# Reshaping a nanobody against a single-stranded DNA-binding protein

The target is a bacterial single-stranded DNA-binding protein.

Target sequence: MNSVSLTGYLVANIESTEKGFVNFLLIAPRSASPGGTPRTDAIPCSCSGSEAAFAKAYLKKGSNIKVTGSIRVYGKEWCVNVNKISIGT

Starting nanobody, numbered sequentially along the chain: EVQLVESGGGLVQPGGSLRLSCAASGFTISDYLMSWVRQAPGKGLEWVSYIFEPLNMINYADSVKGRFTISRDNSKNTLYLQMNSLRAEDTASYYCARGFVLDGRPDVWGQGTLVTVSS

This is the structural model for those sequences.
Amino acid sequence: MNSVSLTGYLVANIESTEKGFVNFLLIAPRSASPGGTPRTDAIPCSCSGSEAAFAKAYLKKGSNIKVTGSIRVYGKEWCVNVNKISIGT
Amino acid sequence: EVQLVESGGGLVQPGGSLRLSCAASGFTISDYLMSWVRQAPGKGLEWVSYIFEPLNMINYADSVKGRFTISRDNSKNTLYLQMNSLRAEDTASYYCARGFVLDGRPDVWGQGTLVTVSS
Repeated sequence: MNSVSLTGYLVANIESTEKGFVNFLLIAPRSASPGGTPRTDAIPCSCSGSEAAFAKAYLKKGSNIKVTGSIRVYGKEWCVNVNKISIGT
Repeated sequence: EVQLVESGGGLVQPGGSLRLSCAASGFTISDYLMSWVRQAPGKGLEWVSYIFEPLNMINYADSVKGRFTISRDNSKNTLYLQMNSLRAEDTASYYCARGFVLDGRPDVWGQGTLVTVSS
């Protein structure tokens, strides 16, 4: 099984991408460390089809979302290949 | 050993241009999300730009969009930030970083290079 579920927010509007893909950076907060300020992870995400159309139409800087998908590897890099985006709290 | 070294900072007049360089060693920059962050005197870290080559992702903070351009030269393993139409509020220490950290220090970043925009 290759499945991931993340919640986070966008720090920039989605720029147009080519060939029916929409790509964005999801900022996922980590749980607070003992004695420290919570840190974040920056998660590259890619989507196509209806999820790309949804992302382009509705996601903007500051959007809080949940993504579900799978990890896709490119040599030494990876992203979340998104199958579902949900807007939420 | 992983290392990032920034250069190219200096004093420049408002409206001027400057190009920052970040030489990377110990890893290949095209394999990672790379970013520029800055810190104005007495302020926190502010992200400026990021680039992620595998997805053709380039983006900028609203405050610099249209004036700054991130790029890389993979043959020199070097990241760049072209800064045009500089303003006084762009005065800061500029750092290149591997990865993107919004509210904290990057795990891998350089020593910084100071840019002062003043008449």

Every structure and every effect on binding here is a computed prediction, and none has been measured.

## The binding loops and the target's strands

The first step changes the binder's Pro54 to Asp and Asp107 to Ser. Pro54, in CDR2, rests against the target's Tyr74 and Glu77, while Asp107, in CDR3, forms a salt bridge with target Arg39. The variant shows reduced predicted binding, so the starting design stays. No reliable bound structure emerges. A negative charge beside target Glu77 may be unwelcome, but either replacement could be responsible.

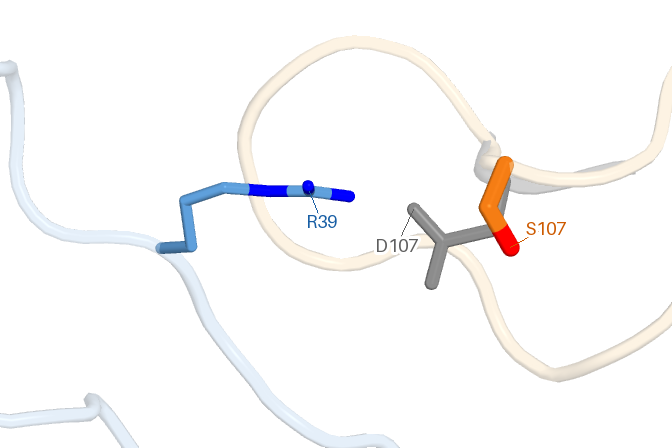
Asp107 to Ser near target Arg39, overlaid on the earlier design's pose, with the old side chain gray, the new one orange and the target's residues blue. Here and below, any dashes link polar atoms that lie close in one sampled model; the text counts only contacts that most of the models share.

Next come the binder's Asp31 to Gly in CDR1 and Phe52 to Ile in CDR2. Asp31 touches target Lys76, and Phe52 lies against target Pro44 and Glu77. With this pair, predicted binding goes down, and neither is kept. The binder's placement is uncertain. Isoleucine may be a poor substitute for a flat ring, or glycine may loosen CDR1.

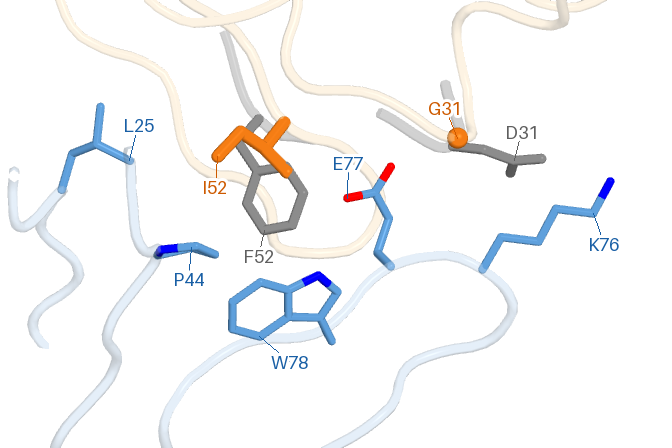
Phe52 to Ile and Asp31 to Gly, with target Pro44, Lys76 and Glu77.

The following step pairs the binder's Leu55 to Asp with Leu102 to Trp. Leu55, in CDR2, nestles among target Asn23, Pro44, Ser46, Tyr74 and Cys79, with a backbone hydrogen bond to Asn23. Leu102, in CDR3, meets target Tyr9, Val11 and Ile27. Relative to the best design so far, this makes a far poorer predicted binder, and it is dropped. There is no dependable structure to inspect. Burying a charge at 55 and crowding the surface at 102 are both plausible costs.

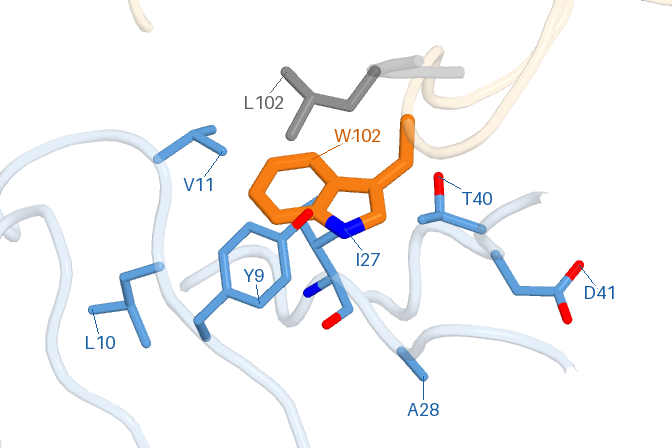
Leu102 to Trp, overlaid on the earlier design's pose, with target Tyr9, Val11 and Ile27.

Within CDR3, the next replacements are Phe100 to Leu and Asp107 to Ala. Phe100 covers a hydrophobic patch of target Val11, Leu25, Ile27 and Ala42, and Asp107 pairs with target Arg39. The variant shows essentially unchanged predicted binding and is not adopted. Leu100 only grazes target Leu25, Ile27, Thr40 and Ala42, while Ala107 has no lasting contact. This suggests that a smaller hydrophobic residue can serve at 100 and that the salt bridge is dispensable.

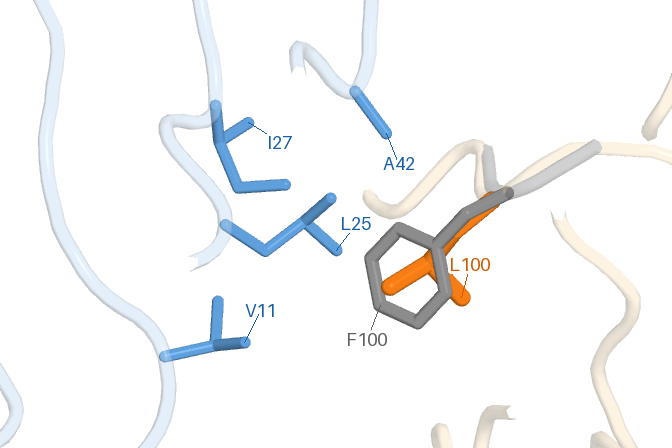
Phe100 to Leu, with target Val11, Leu25, Ile27 and Ala42.

Back in CDR2, Pro54 to His comes with Leu55 to Asn. Both original residues touch target Tyr74, and Leu55 also reaches target Pro44 and Cys79. Here predicted binding falls, and the starting design stands. The new contacts cannot be assigned with confidence. Polar side chains may suit this partly nonpolar surface less well, and losing proline may relax the loop.

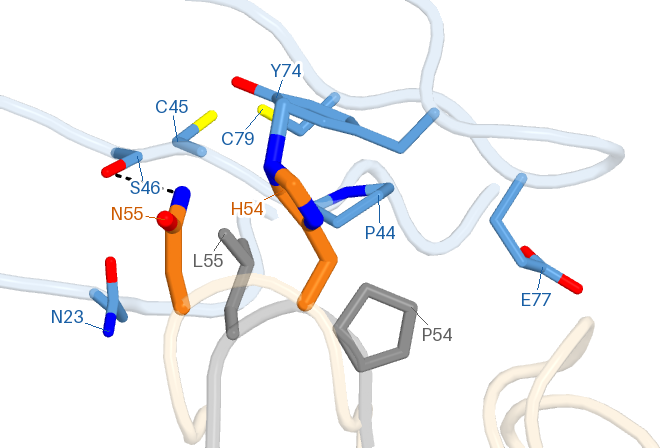
Leu55 to Asn and Pro54 to His, with target Asn23, Pro44, Tyr74 and Cys79.

Another step combines the binder's Tyr32 to Phe with Phe100 to Met. Tyr32, in CDR1, makes a backbone hydrogen bond to target Glu77, and Phe100 sits on the hydrophobic patch. Compared with the best design so far, the result is a poorer predicted binder and is set aside. No clear binding arrangement is found, which leaves the cost of these fairly conservative replacements unexplained.

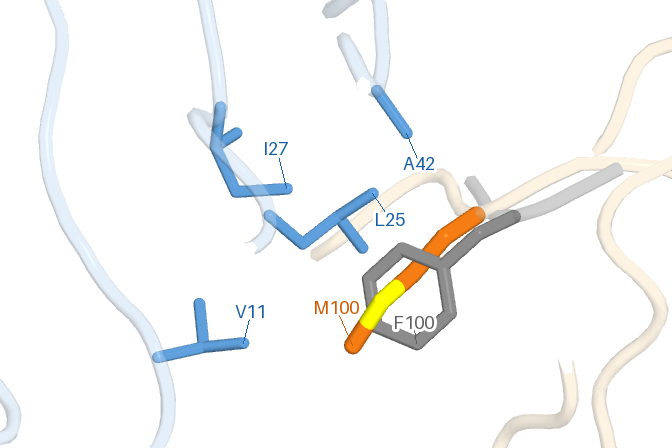
Phe100 to Met, with target Val11, Leu25, Ile27 and Ala42.

The binder's Phe100 to Gly is then paired with Asp107 to Ala, again altering the residues that face the hydrophobic patch and target Arg39. The variant shows greatly reduced predicted binding and is discarded. It yields no trustworthy structure, but it differs from the tolerated Leu100 variant only at position 100. That points to glycine, which probably leaves the patch uncovered or makes CDR3 too flexible.

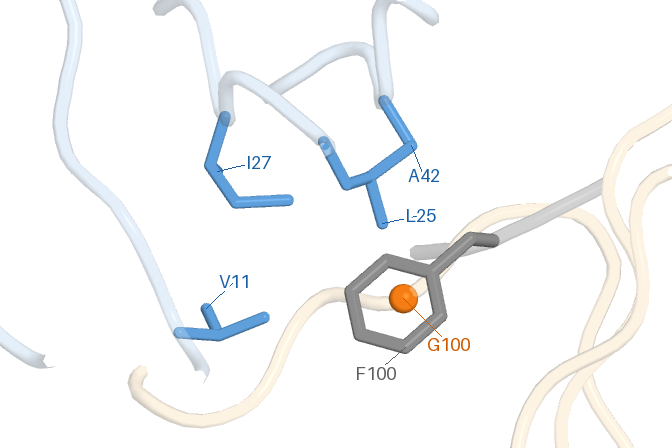
Phe100 to Gly, with target Val11, Leu25, Ile27 and Ala42.

A single replacement follows, Phe52 to Lys, at the binder's contact with target Pro44 and Glu77. Predicted binding goes down, so phenylalanine stays. Where this variant would sit is unclear. Lysine could in principle pair with target Glu77, but that possibility apparently does not make up for losing the ring.

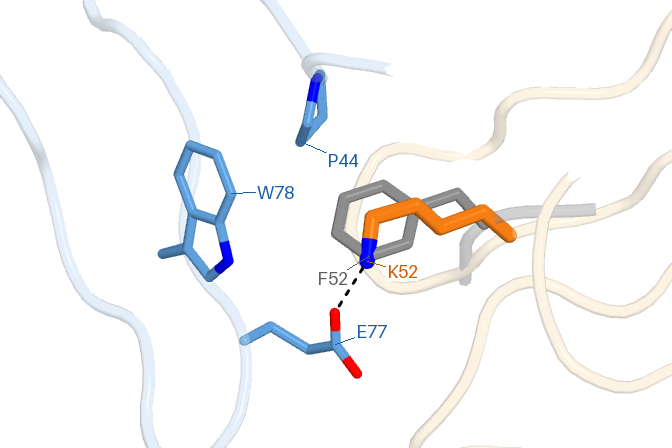
Phe52 to Lys, with target Pro44, Glu77 and Trp78.

The next step joins the binder's Leu55 to Pro with Arg105 to Tyr. Leu55 sits in its niche around target Asn23 and Pro44, and Arg105, in CDR3, makes a backbone hydrogen bond to target Arg39. Against the best design so far, the pair gives a poorer predicted binder and is left behind. Its contacts are unresolved. Proline may distort CDR2 or fill the niche less well, though the tyrosine could also contribute.

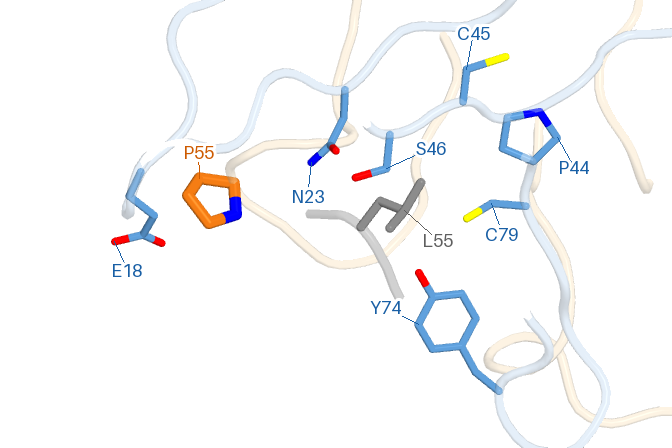
Leu55 to Pro, overlaid on the earlier design's pose, with target Asn23, Pro44, Ser46, Tyr74 and Cys79.

## Around the target's Leu25 and Ile27

In CDR1, Leu33 to Gly changes a residue that leans on target Leu25. The variant shows weaker predicted binding and is not retained. The complex is too uncertain to read contacts from. Glycine likely gives up hydrophobic packing, and it may also unsettle the loop.

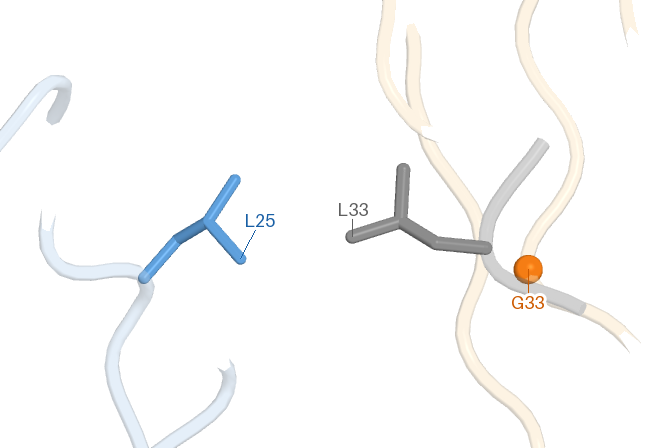
Leu33 to Gly, with target Leu25.

In CDR3, Leu102 to Val changes the residue that meets target Tyr9, Val11 and Ile27. Predicted binding goes up, and this becomes the best design so far. Val102 rests only against target Ile27, so added contact does not explain the gain. A compact, beta-branched side chain may let the loop settle more comfortably.

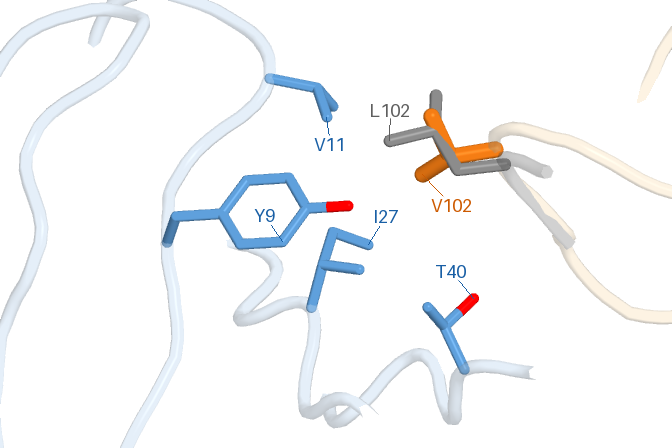
Leu102 to Val, with target Tyr9, Val11 and Ile27.

With Val102 in place, Tyr50 to Pro alters a CDR2 residue lying against target Leu25. Relative to the best design so far, this makes a poorer predicted binder, so tyrosine stays. Pro50 still touches target Leu25, and the binder's Met57 gains contact with target Pro44. However, two hydrogen bonds involving backbone atoms disappear, from binder Asn56 to target Ser16 and from binder Asn59 to target Asn13. Proline probably shifts the neighboring stretch of CDR2.

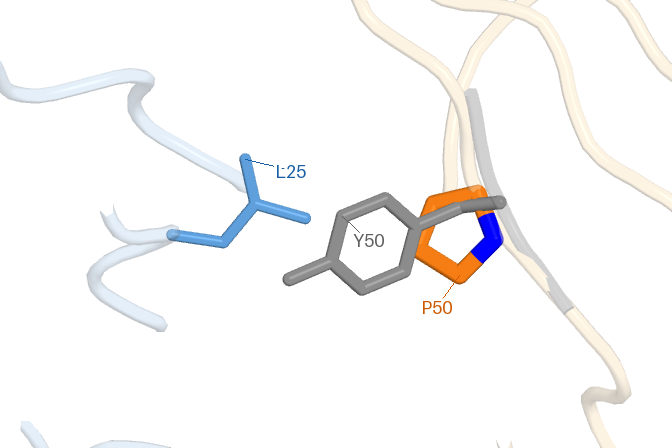
Tyr50 to Pro, with target Leu25.

The binder's Asp31 to Tyr then arrives with Met57 to Leu. At this point Asp31 forms a salt bridge with target Lys76, and Met57, in CDR2, lies across target Ser16, Asn23, Phe24 and Leu25. The variant shows improved predicted binding, and both replacements carry forward. Tyr31 touches Lys76 without the salt bridge, while Leu57 keeps Asn23, Phe24 and Leu25. A broader ring at 31 or a less flexible side chain at 57 could help, but their shares cannot be separated.

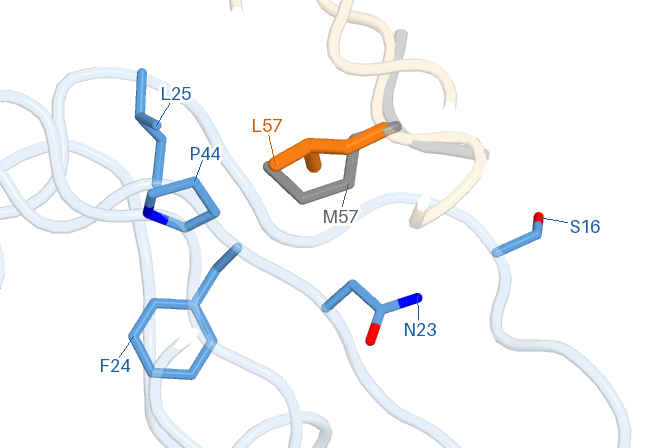
Met57 to Leu, with target Ser16, Asn23, Phe24 and Leu25.

## From the target's Glu77 across to Arg39

Next are Tyr32 to Lys in CDR1 and Ile58 to Leu in CDR2. Tyr32 now has no persistent contact with the target, and Ile58 just brushes target Glu15. Predicted binding rises, and both are kept. Lys32 forms a salt bridge with target Glu77, Leu58 remains marginal, and the binder's Leu57 now reaches target Pro44. The charge pair is a plausible reason, although the change at 58 may also help by adjusting its neighbor.

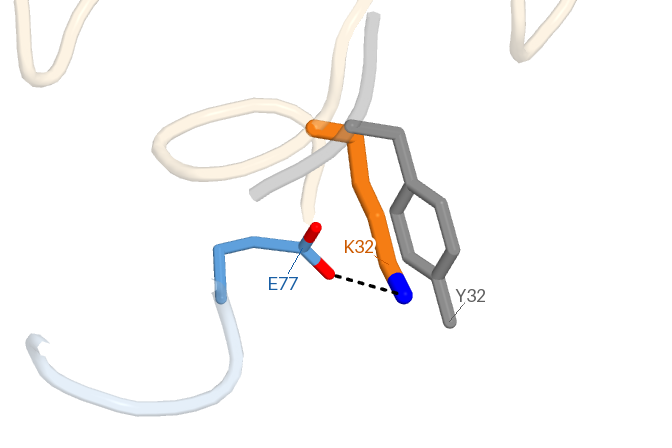
Tyr32 to Lys, with target Glu77.

The binder's Tyr50 to Phe is tried with Asp103 to Glu. Tyr50 rests on target Leu25, while Asp103, in CDR3, has no regular partner on the target. The result is predicted to be about equivalent to the best design so far and is not adopted. Phe50 keeps the Leu25 contact, and Glu103 also finds no lasting partner. Both replacements seem to preserve the chemistry that matters.

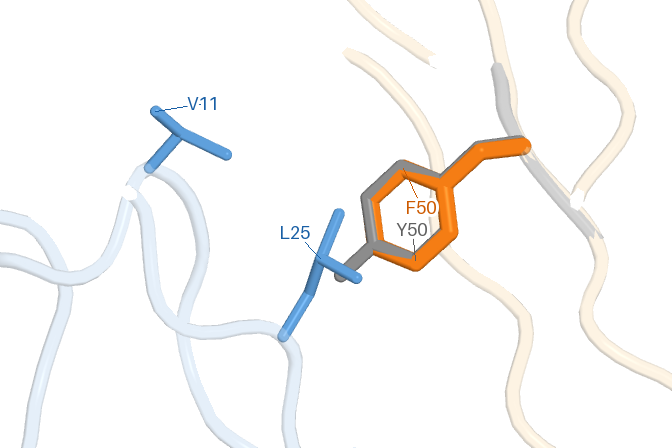
Tyr50 to Phe, with target Val11 and Leu25.

Phe52 to Val changes the binder ring that now contacts target Pro44, Tyr74 and Glu77. The variant shows sharply reduced predicted binding and is rejected. Val52 makes no sustained contact. The binder also loses the Lys32 salt bridge to target Glu77, the Leu57 contact with target Pro44 and the contact between framework Trp47 and target Val11. Together with the isoleucine and lysine variants, this suggests that the aromatic ring helps seat the wider interface.

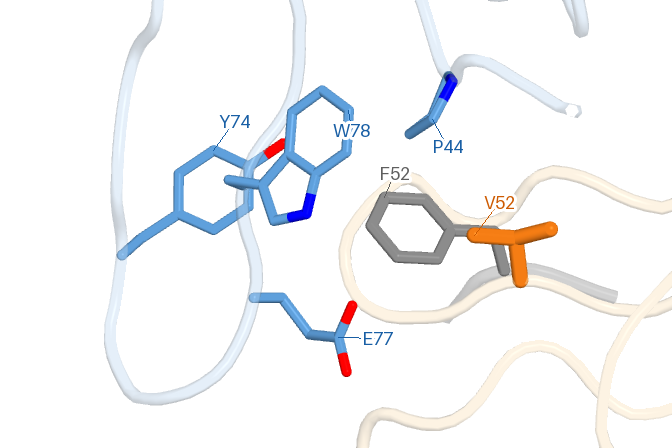
Phe52 to Val, with target Pro44, Tyr74 and Glu77.

The binder's Asp107 to Ala now appears alone, with the aspartate only skimming target Arg39. Predicted binding stays about where it is, and aspartate remains. Ala107 has no consistent contact, while binder Asn56 gains a backbone hydrogen bond to target Ser16, which binder Leu57 also touches. The charge at 107 appears to matter little, or the new contacts offset its loss.

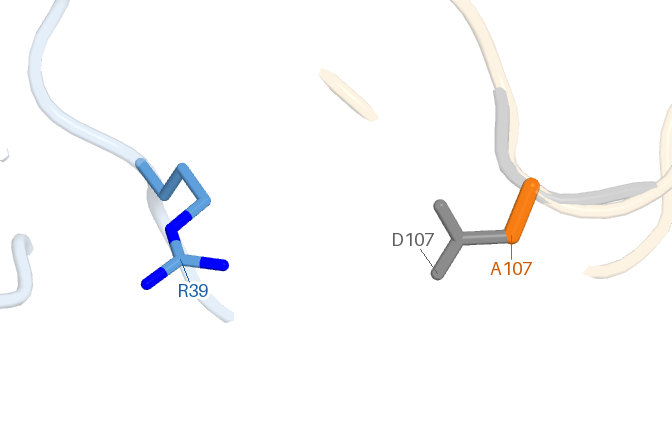
Asp107 to Ala, with target Arg39.

Tyr50 to Phe is also tested alone, at the binder's contact with target Leu25. Relative to the best design so far, it makes a roughly equivalent predicted binder, and tyrosine stays. Phe50 still lies against Leu25, suggesting that the ring does the work and the hydroxyl is optional.

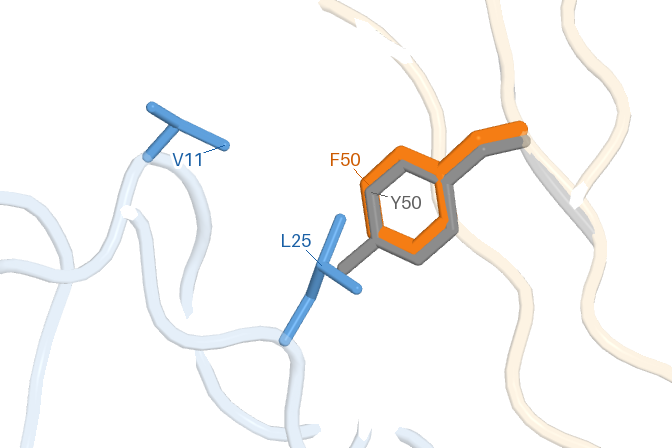
Tyr50 to Phe as a single replacement, with target Val11 and Leu25.

## The interface as a whole

The overall best design carries Asp31 to Tyr, Tyr32 to Lys, Met57 to Leu, Ile58 to Leu and Leu102 to Val. It is predicted to bind far better than the starting nanobody, with moderate confidence in the modelled interface.

Final sequence: EVQLVESGGGLVQPGGSLRLSCAASGFTISYKLMSWVRQAPGKGLEWVSYIFEPLNLLNYADSVKGRFTISRDNSKNTLYLQMNSLRAEDTASYYCARGFVVDGRPDVWGQGTLVTVSS

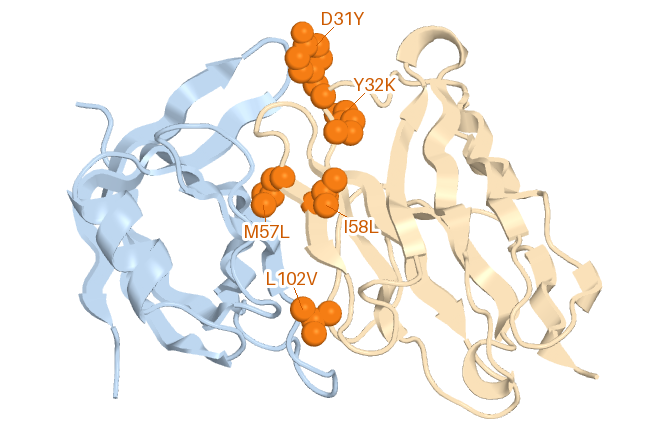
The whole final complex, with the target pale blue, the binder pale orange and the side chains that differ from the start as orange spheres.

The predictions favor a binder that covers the target's strands with well-fitted hydrophobic side chains. In CDR2, that means an aromatic ring at 52 against target Pro44, Tyr74 and Glu77, with Pro54 and leucines at 55 and 57 alongside. Target Leu25 is best served by binder Leu33 and either tyrosine or phenylalanine at 50. In CDR3, phenylalanine or leucine at 100 and a compact valine at 102 suit the patch around target Val11 and Ile27.

Around that core, the favored design sets Tyr31 and a positive Lys32 against target Glu77. It also keeps framework salt bridges from Asp62 to target Lys61 and from Lys65 to target Glu15, though no step tests them. The charge at binder position 107 looks optional.

The predictions argue against glycine at binder positions 33 and 100, proline at 50 and giving up the ring at 52. Polar residues at 54 or 55, proline at 55, methionine at 100 and tryptophan at 102 also look risky, with less certainty because each is tried only alongside another replacement.